Q: What surface of the target does the binder cover?

A: A mostly helical patch, with some adjoining loop, on an HTH hxlR-type domain-containing protein from Candidatus Kaiserbacteria. It mixes hydrophobic side chains with polar and charged ones. Every structure and every change in binding here is computed, not measured.

Q: The target sequence is: MPRKLPKVCTDCPMSTATKLVGDFWLLLILRALIATSPLRFTQLVELLPGISRRTLTLKLKLAEEEGLITRTEFLVHPPRVEYAITSYGKKLKPVLTAINTFANVPK

The starting antibody Fv is: VH: EVQLQQSGTVLARPGTSVKMSCKASGYDFKRTFAHWVKQRPGQGLEWIGSILPALGKTNYKQKFKGKAKLTAVTSASTAYMEVNSLTNEDSAVYYCTRQELTDYLDYWGQGTLVTVSA VL: DIQMTQTTSSLSASLGDRVTIGCRASQDDPDNRNWYQQKPDGAVRLLIYYTDILESGVPSRFSGSGSGTHFSLTISNLEQEDIGTYFCHQDDTPPTTFGSGTKLEIK

A model of the two together, with the target as the first chain:
Amino acid sequence: MPRKLPKVCTDCPMSTATKLVGDFWLLLILRALIATSPLRFTQLVELLPGISRRTLTLKLKLAEEEGLITRTEFLVHPPRVEYAITSYGKKLKPVLTAINTFANVPK
Amino acid sequence: EVQLQQSGTVLARPGTSVKMSCKASGYDFKRTFAHWVKQRPGQGLEWIGSILPALGKTNYKQKFKGKAKLTAVTSASTAYMEVNSLTNEDSAVYYCTRQELTDYLDYWGQGTLVTVSA
Amino acid sequence: DIQMTQTTSSLSASLGDRVTIGCRASQDDPDNRNWYQQKPDGAVRLLIYYTDILESGVPSRFSGSGSGTHFSLTISNLEQEDIGTYFCHQDDTPPTTFGSGTKLEIK
């Protein structure tokens, strides 16, 4: 069973972490980048069936702002943009494992 | 339900190549890493490399770059490994295994025995 | 590369025994420490992932523990079917590496 968050934990580290790991698409994007980096935008779309390009754009922006990924633009023609997991973002790996373990528990 | 079925035993001569297969069933093959692992007789397990079939993206242990080639055919749910320029040191059992979500290897094929002799 | 050392290459025990197989990593802080069983016929299966999480379908007499650079697999109440070779594994620092194995035999 997942642990229950305190209702009064508005600015604690747990509240911040819950906003990140409670975001369905963000978590799946991070899982893909932990599994293999770097990836281009179109490769992420291929790995994430059902995600819209708008949603992917917004979640990648959020992940970059949170320091979980890097975005690198190569000055070539056509322009190439790559996304890669950071050392900080890799710290979500144990959380992904815990979610997977729970998902496989018999009800 | 999840199964990885590998191709049969190969008897090969030095200097030739071998291509072995790993047919997957019961899961989303094209979005799941397939890994290859080598085991020489009486020895431990050695990682060779991996492939993500949807992207054709490969990673190799340095010593196997140029020695092993990983490919996949997504429509057939089959991963392949080709090992070139065979020597006695390539005599081993080769396993395919999958990494679905995390970095552990939860399902393994039965192994393919390759014997290289003059 | 991270070396995974299993100093005990062979272990002989009686039915019903508790056995412990050790593994030492050459570096501190690998996140993903797994244990695999190889049966005498060559079949390999995952037993433990993330140091101490039991894979689905693996008997509860298997357990894992460890921290830092020292890890262990414990089999309580040894059974005949437990004959085989046990490998530790790290998958946090590329390239992924395995221990040399510990062969378990029944007296």

With the heavy chain (HC) and light chain (LC) each numbered sequentially, what touches what?

A: HC CDR-H1 and CDR-H2 cover the target's stretch from A35 to P49. HC CDR-H3 reaches target R31, K93 and N100, while the LC meets K93, P94, T97 and T101. Each step is compared with the baseline, the best design so far.

Q: Does predicted binding rise after HC L55Y, HC T102V and LC Y49W?

A: No, it falls sharply. HC L55 in CDR-H2 rests against target Q43, E46 and L47, the framework residue LC Y49 hydrogen-bonds to T101, and HC T102 in CDR-H3 has no steady contact. The variant cannot be placed with confidence. Larger rings may crowd the interface, but no single mutation can be blamed.

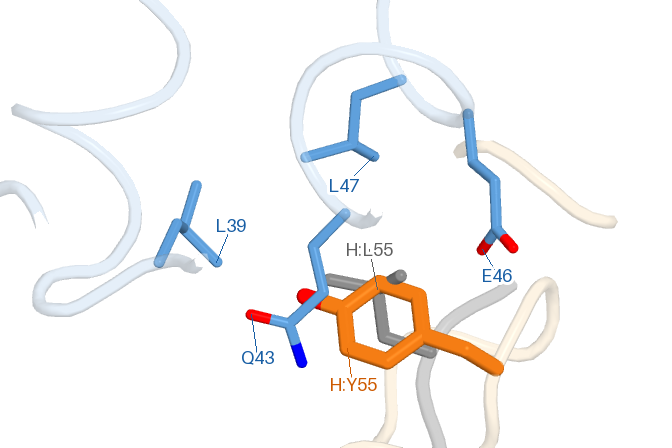
HC L55Y beside target L39, Q43, E46 and L47, with the old side chain gray, the new one orange and target residues blue. Throughout, dashed lines are the polar contacts of just the one model drawn; the description keeps to bonds found in a majority of the models.

Q: What is the verdict on HC L101G, HC Y104R and LC Y50K: help, hindrance or neither?

A: A predicted hindrance. In the baseline, HC L101 lies against target R31 and N100, HC Y104 hydrogen-bonds to N100, and LC Y50 in CDR-L2 covers P94 and T97. No reliable pose emerges. Removing hydrophobic surface while adding positive charge near the target's R31 and K93 is a plausible cause.

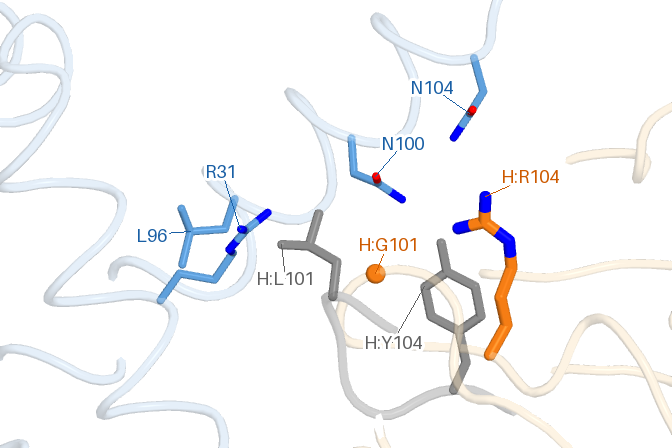
HC L101G and Y104R with target R31, L96, N100 and N104.

Q: Is HC A54V deleterious to binding?

A: No, it is predicted to be highly advantageous, and it joins the baseline. Alanine and valine alike only graze target E46 and L47 from CDR-H2. Elsewhere, HC L101 trades target N100 for A35, HC T102 settles against target R31, and HC D103 loses its salt bridge to K93. Valine may subtly reseat the binder, but its own contacts do not explain the gain.

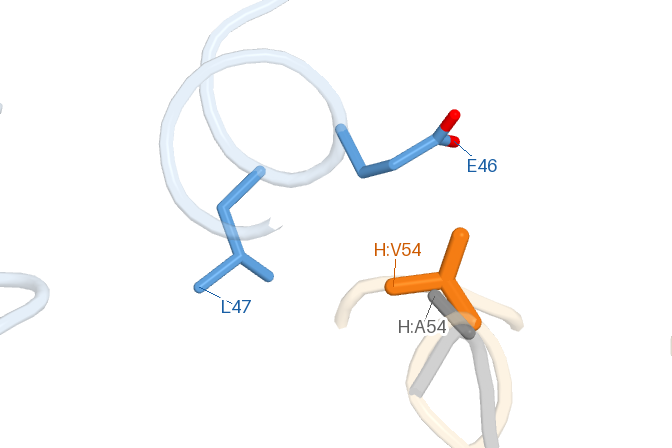
HC A54V with target E46 and L47.

Q: Does binding rise after HC R31Y?

A: No, the prediction drops steeply. This CDR-H1 arginine hydrogen-bonds to the backbone of target E46 and lies along L47 and P49, whereas tyrosine keeps only P49. A long, flexible, positive side chain seems well suited to this spot beside a glutamate. New contacts from HC V54 to E46 and HC K57 to L39 do not compensate.

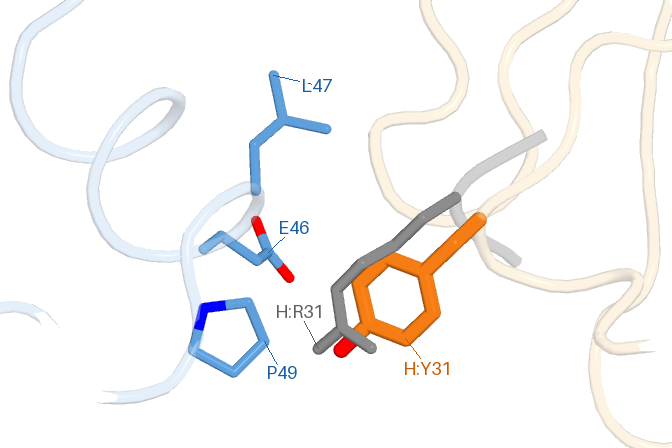
HC R31Y with target E46, L47 and P49.

Q: Does HC T102W help, hinder or do neither?

A: It hinders predicted binding. Threonine now nestles against target R31, I34 and A35. Tryptophan keeps R31 but swaps the other contacts for L96 and N100, and HC Y104 loses its hydrogen bond to N100. The ring is probably too bulky to sit where threonine does.

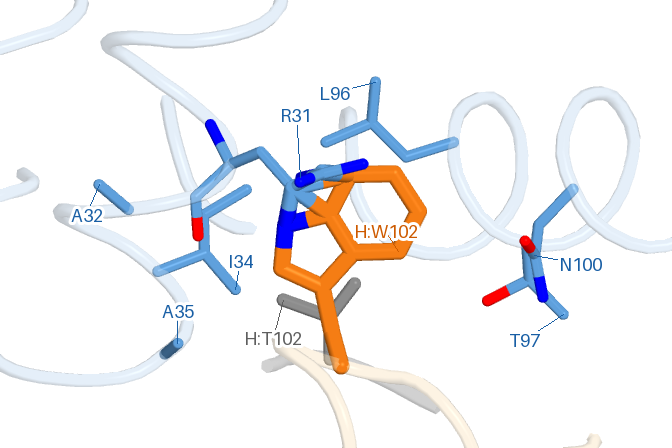
HC T102W with target R31, I34, A35, L96 and N100.

Q: Are HC L52R, HC L55D and LC Y49V together deleterious?

A: Yes, severely so in the prediction, and the pose becomes uncertain. Both CDR-H2 leucines normally touch target L47, a poor partner for charged groups, and aspartate would also sit near E46. Valine cannot supply LC Y49's hydrogen bond to T101. Any of these could contribute.

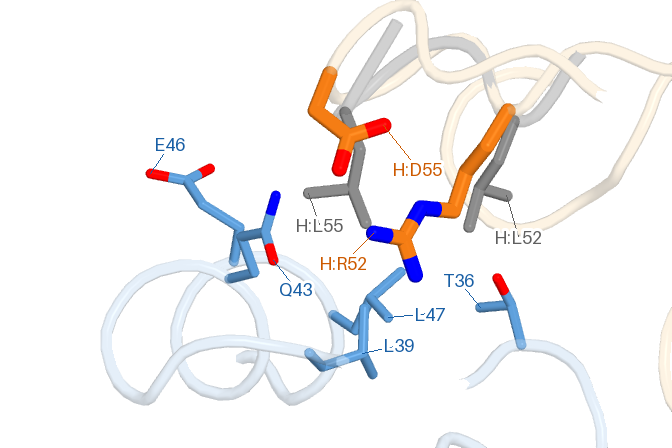
HC L55D and L52R, laid onto the earlier design's pose, with target T36, L39, Q43, E46 and L47.

Q: Does binding go up with HC F33L?

A: No, it is expected to fall a long way. The CDR-H1 phenylalanine spans target A35 and T36, while leucine reaches only A35. Despite some new contacts elsewhere, HC T102 leaves A35 and HC K57 loses its hydrogen bond to the P38 backbone. The broad ring may support the neighbouring loops.

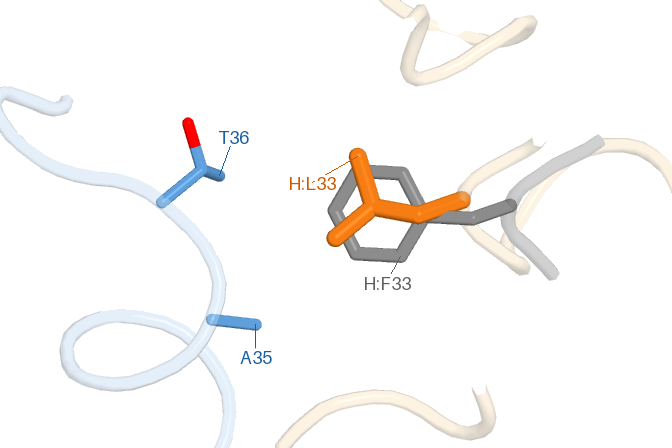
HC F33L with target A35 and T36.

Q: And the verdict on LC Y49L?

A: A major hindrance to modelled binding. Tyrosine hydrogen-bonds to target T101, whereas the shorter leucine has no hydroxyl and makes no steady contact. This framework position seems to need reach and polarity.

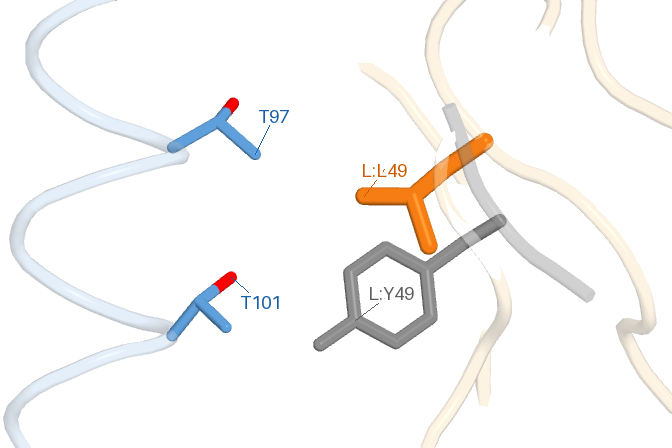
LC Y49L with target T97 and T101.

Q: Is HC L101I harmful?

A: Yes, predicted binding suffers greatly. Leucine touches target R31 and A35; isoleucine keeps R31 but shifts to N100, and HC T102 comes away from R31 and A35. Branching nearer the backbone may reshape CDR-H3. The return of HC D103's salt bridge to K93 and a new hydrogen bond from LC Y50 to T97 do not rescue it.

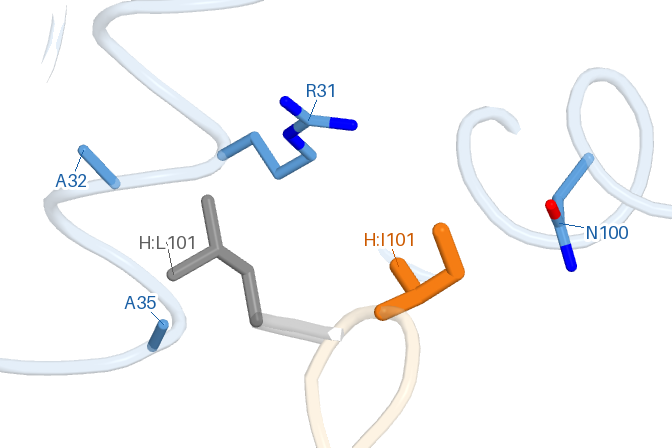
HC L101I with target R31, A32, A35 and N100.

Q: Does binding rise after HC R31Y, T102V and D103G?

A: No, computed binding falls heavily. HC Y31 touches target L47 and P49 without bonding to E46. HC V102 keeps I34 and gains K93 but leaves target R31 and A35, and HC G103 gives up a faint contact with N100. HC K57 also loses its hydrogen bonds to T36 and P38. Since HC R31Y is costly alone, the other mutations' share is unclear.

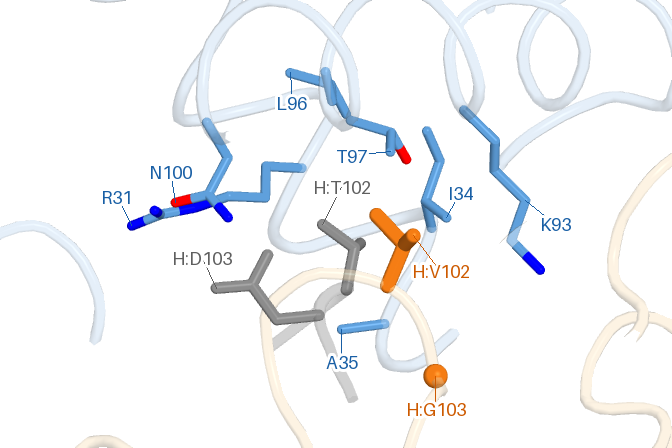
HC T102V and D103G with target R31, I34, A35, K93 and N100.

Q: Help, hindrance or neither for HC V54K, HC K57Y and LC Y50W?

A: A large predicted hindrance, with no trustworthy pose. The step puts a charge near target L47, replaces the CDR-H2 lysine that hydrogen-bonds to T36 and the P38 backbone, and enlarges the ring over P94 and T97. Their effects cannot be separated here.

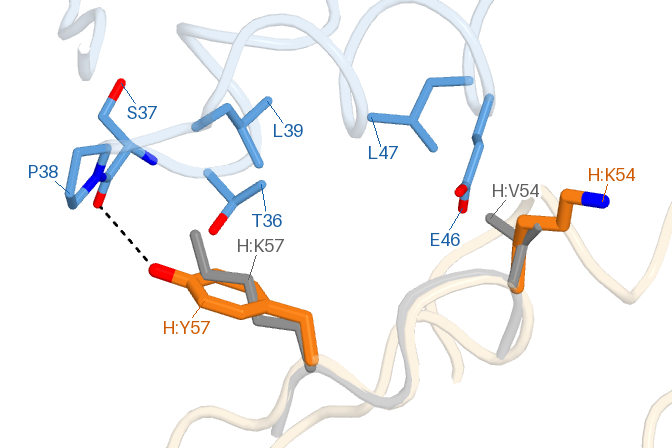
HC K57Y and V54K with target T36, P38, E46 and L47.

Q: Are HC R31F, L101M and T102I deleterious?

A: Yes, strongly, by the prediction. HC F31 keeps target L47 and P49 but lacks the E46 hydrogen bond. HC M101 holds only target R31, and HC I102 exchanges I34 and A35 for K93 and L96. HC Y104 also loses its bond to N100. Both mutated CDR-H3 residues leave A35, which suggests a displaced loop.

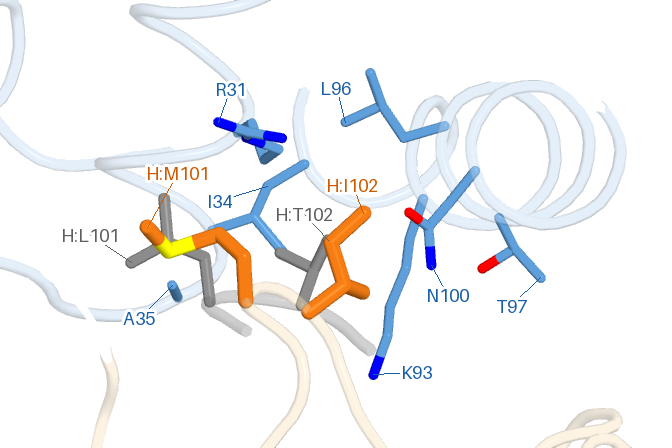
HC T102I and L101M with target R31, I34, A35, K93 and L96.

Q: Does HC L52F raise binding?

A: No, it lowers predicted binding sharply. Leucine sits against target L47, and with phenylalanine no dependable pose is found. Both are hydrophobic, so size or shape is the likely problem.

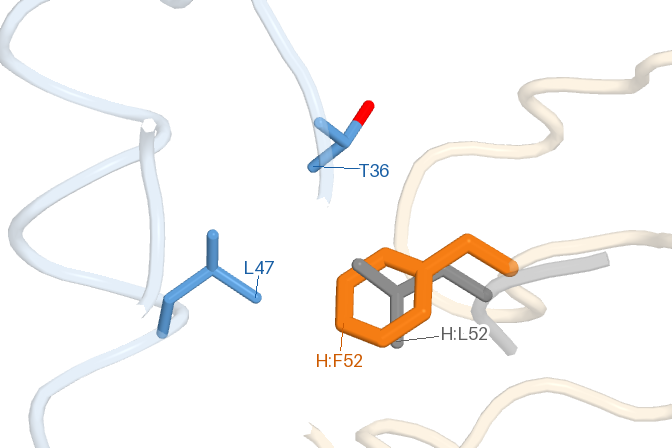
HC L52F with target T36 and L47.

Q: What is the verdict on HC D103G alone?

A: A hindrance in the model. Aspartate only brushes target N100, and glycine has no steady contact. Yet HC F33 and L101 both lose A35, and HC K57 loses its bond to P38. Glycine may loosen CDR-H3, so aspartate's value could lie in loop shape.

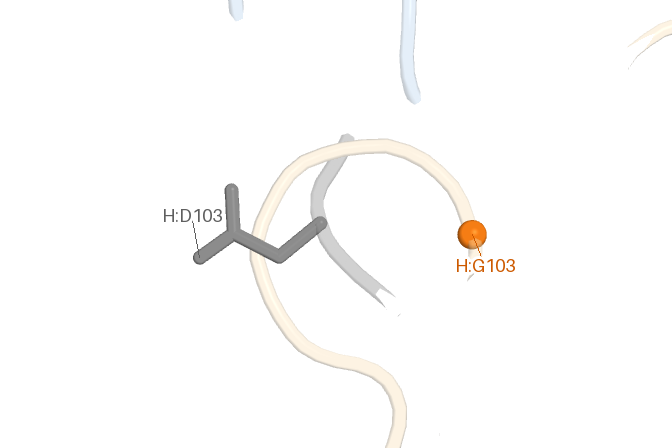
HC D103G, with the old binder laid onto the new pose and no target residue close enough to draw.

Q: Are HC R31F, T102I and Y104W detrimental?

A: No, they are predicted to be about neutral, and the baseline stays. HC F31 again keeps target L47 and P49 without the E46 bond, and HC W104 merely skims T97, N100 and T101 instead of bonding to N100. HC I102, with L101 intact this time, keeps target R31, I34 and A35 and adds K93 and L96. That wider packing may offset the lost hydrogen bonds.

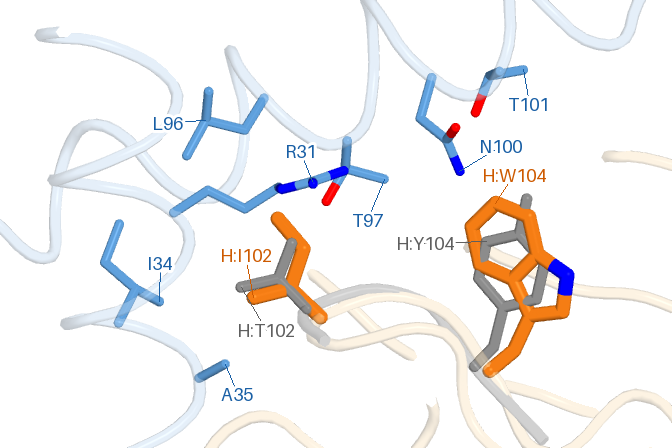
HC T102I and Y104W with target R31, I34, A35, L96, T97, N100 and T101.

Q: Does binding rise with HC V54K alone?

A: No, the prediction plunges, and the binder has no convincing placement. Valine sits at the edge of target E46 and L47. Lysine could in principle pair with the glutamate, but this site appears to prefer something compact and nonpolar.

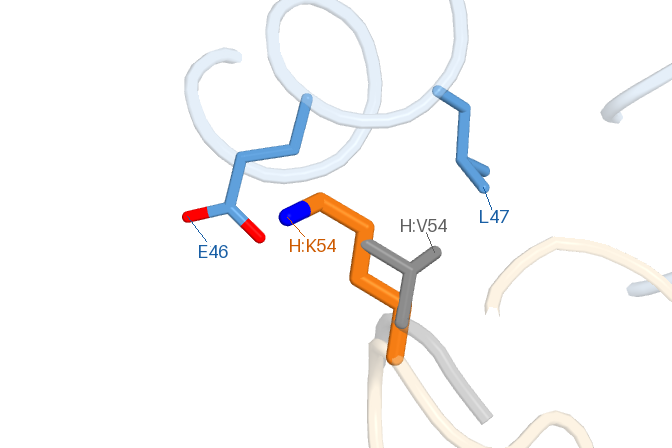
HC V54K with target E46 and L47.

Q: Do HC T102I, LC N32D and LC I53N help, hinder or do neither?

A: They help predicted binding, and all are carried forward. HC I102 adds target K93 and L96 to threonine's contacts with R31, I34 and A35. In CDR-L1, LC N32 only grazes K93, whereas aspartate forms a salt bridge with it. LC position 53 in CDR-L2 skims T101 either way. The packing and charge pairing are plausible causes, though neither is tested alone.

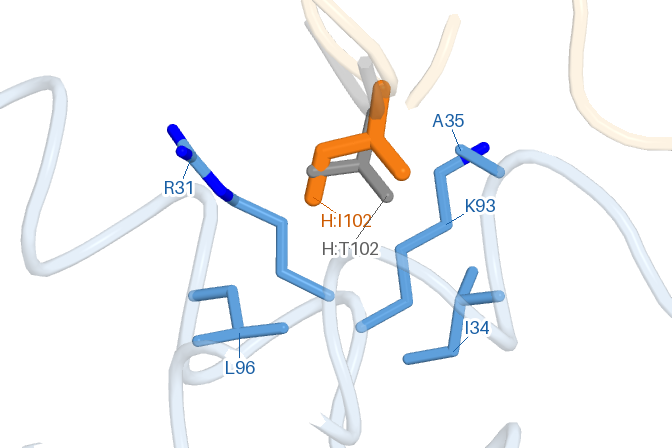
HC T102I with target R31, I34, A35, K93 and L96.

Q: Which design is best overall?

A: The one carrying HC A54V, HC T102I, LC N32D and LC I53N. It has a confidently modelled interface and is predicted to bind far better than the start.

Its sequence is: VH: EVQLQQSGTVLARPGTSVKMSCKASGYDFKRTFAHWVKQRPGQGLEWIGSILPVLGKTNYKQKFKGKAKLTAVTSASTAYMEVNSLTNEDSAVYYCTRQELIDYLDYWGQGTLVTVSA VL: DIQMTQTTSSLSASLGDRVTIGCRASQDDPDDRNWYQQKPDGAVRLLIYYTDNLESGVPSRFSGSGSGTHFSLTISNLEQEDIGTYFCHQDDTPPTTFGSGTKLEIK

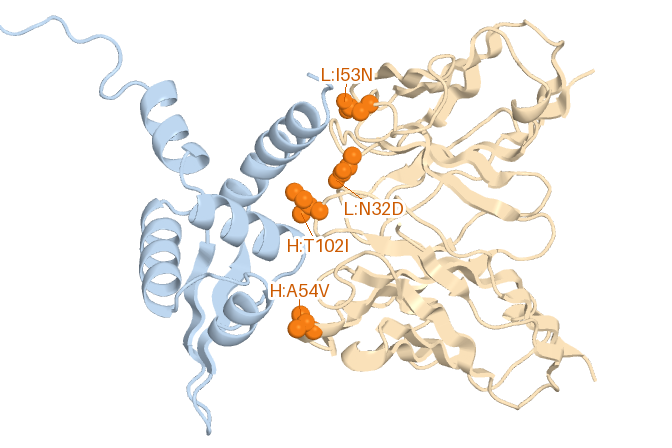
The final complex, with the target pale blue, the binder pale orange and side chains that differ from the start as orange spheres.

Q: What does this target want from a binder?

A: The predictions favor closely fitted hydrophobic side chains at two patches. Around target E46 and L47, that means HC L52, V54 and L55. Around target A35, it means the ring of HC F33, leucine at HC 101 and probably isoleucine at HC 102, reaching toward L96. LC Y50 adds a ring over T97.

They also favor polar partners around those patches: HC R31 for the E46 backbone, HC K57 for T36, HC Y104 for N100 and LC D32 for K93. The HC R31 and Y104 bonds can be lost in one roughly neutral combination, and a salt bridge to K93 does not by itself ensure a gain. Tyrosine is preferred over leucine at LC 49, although its bond to T101 is not a steady feature of the final model.

The predictions argue against charge on the hydrophobic face of CDR-H2, bulky rings at HC 52 or 102, glycine at HC 103, and even the modest-looking swaps HC F33L and L101I.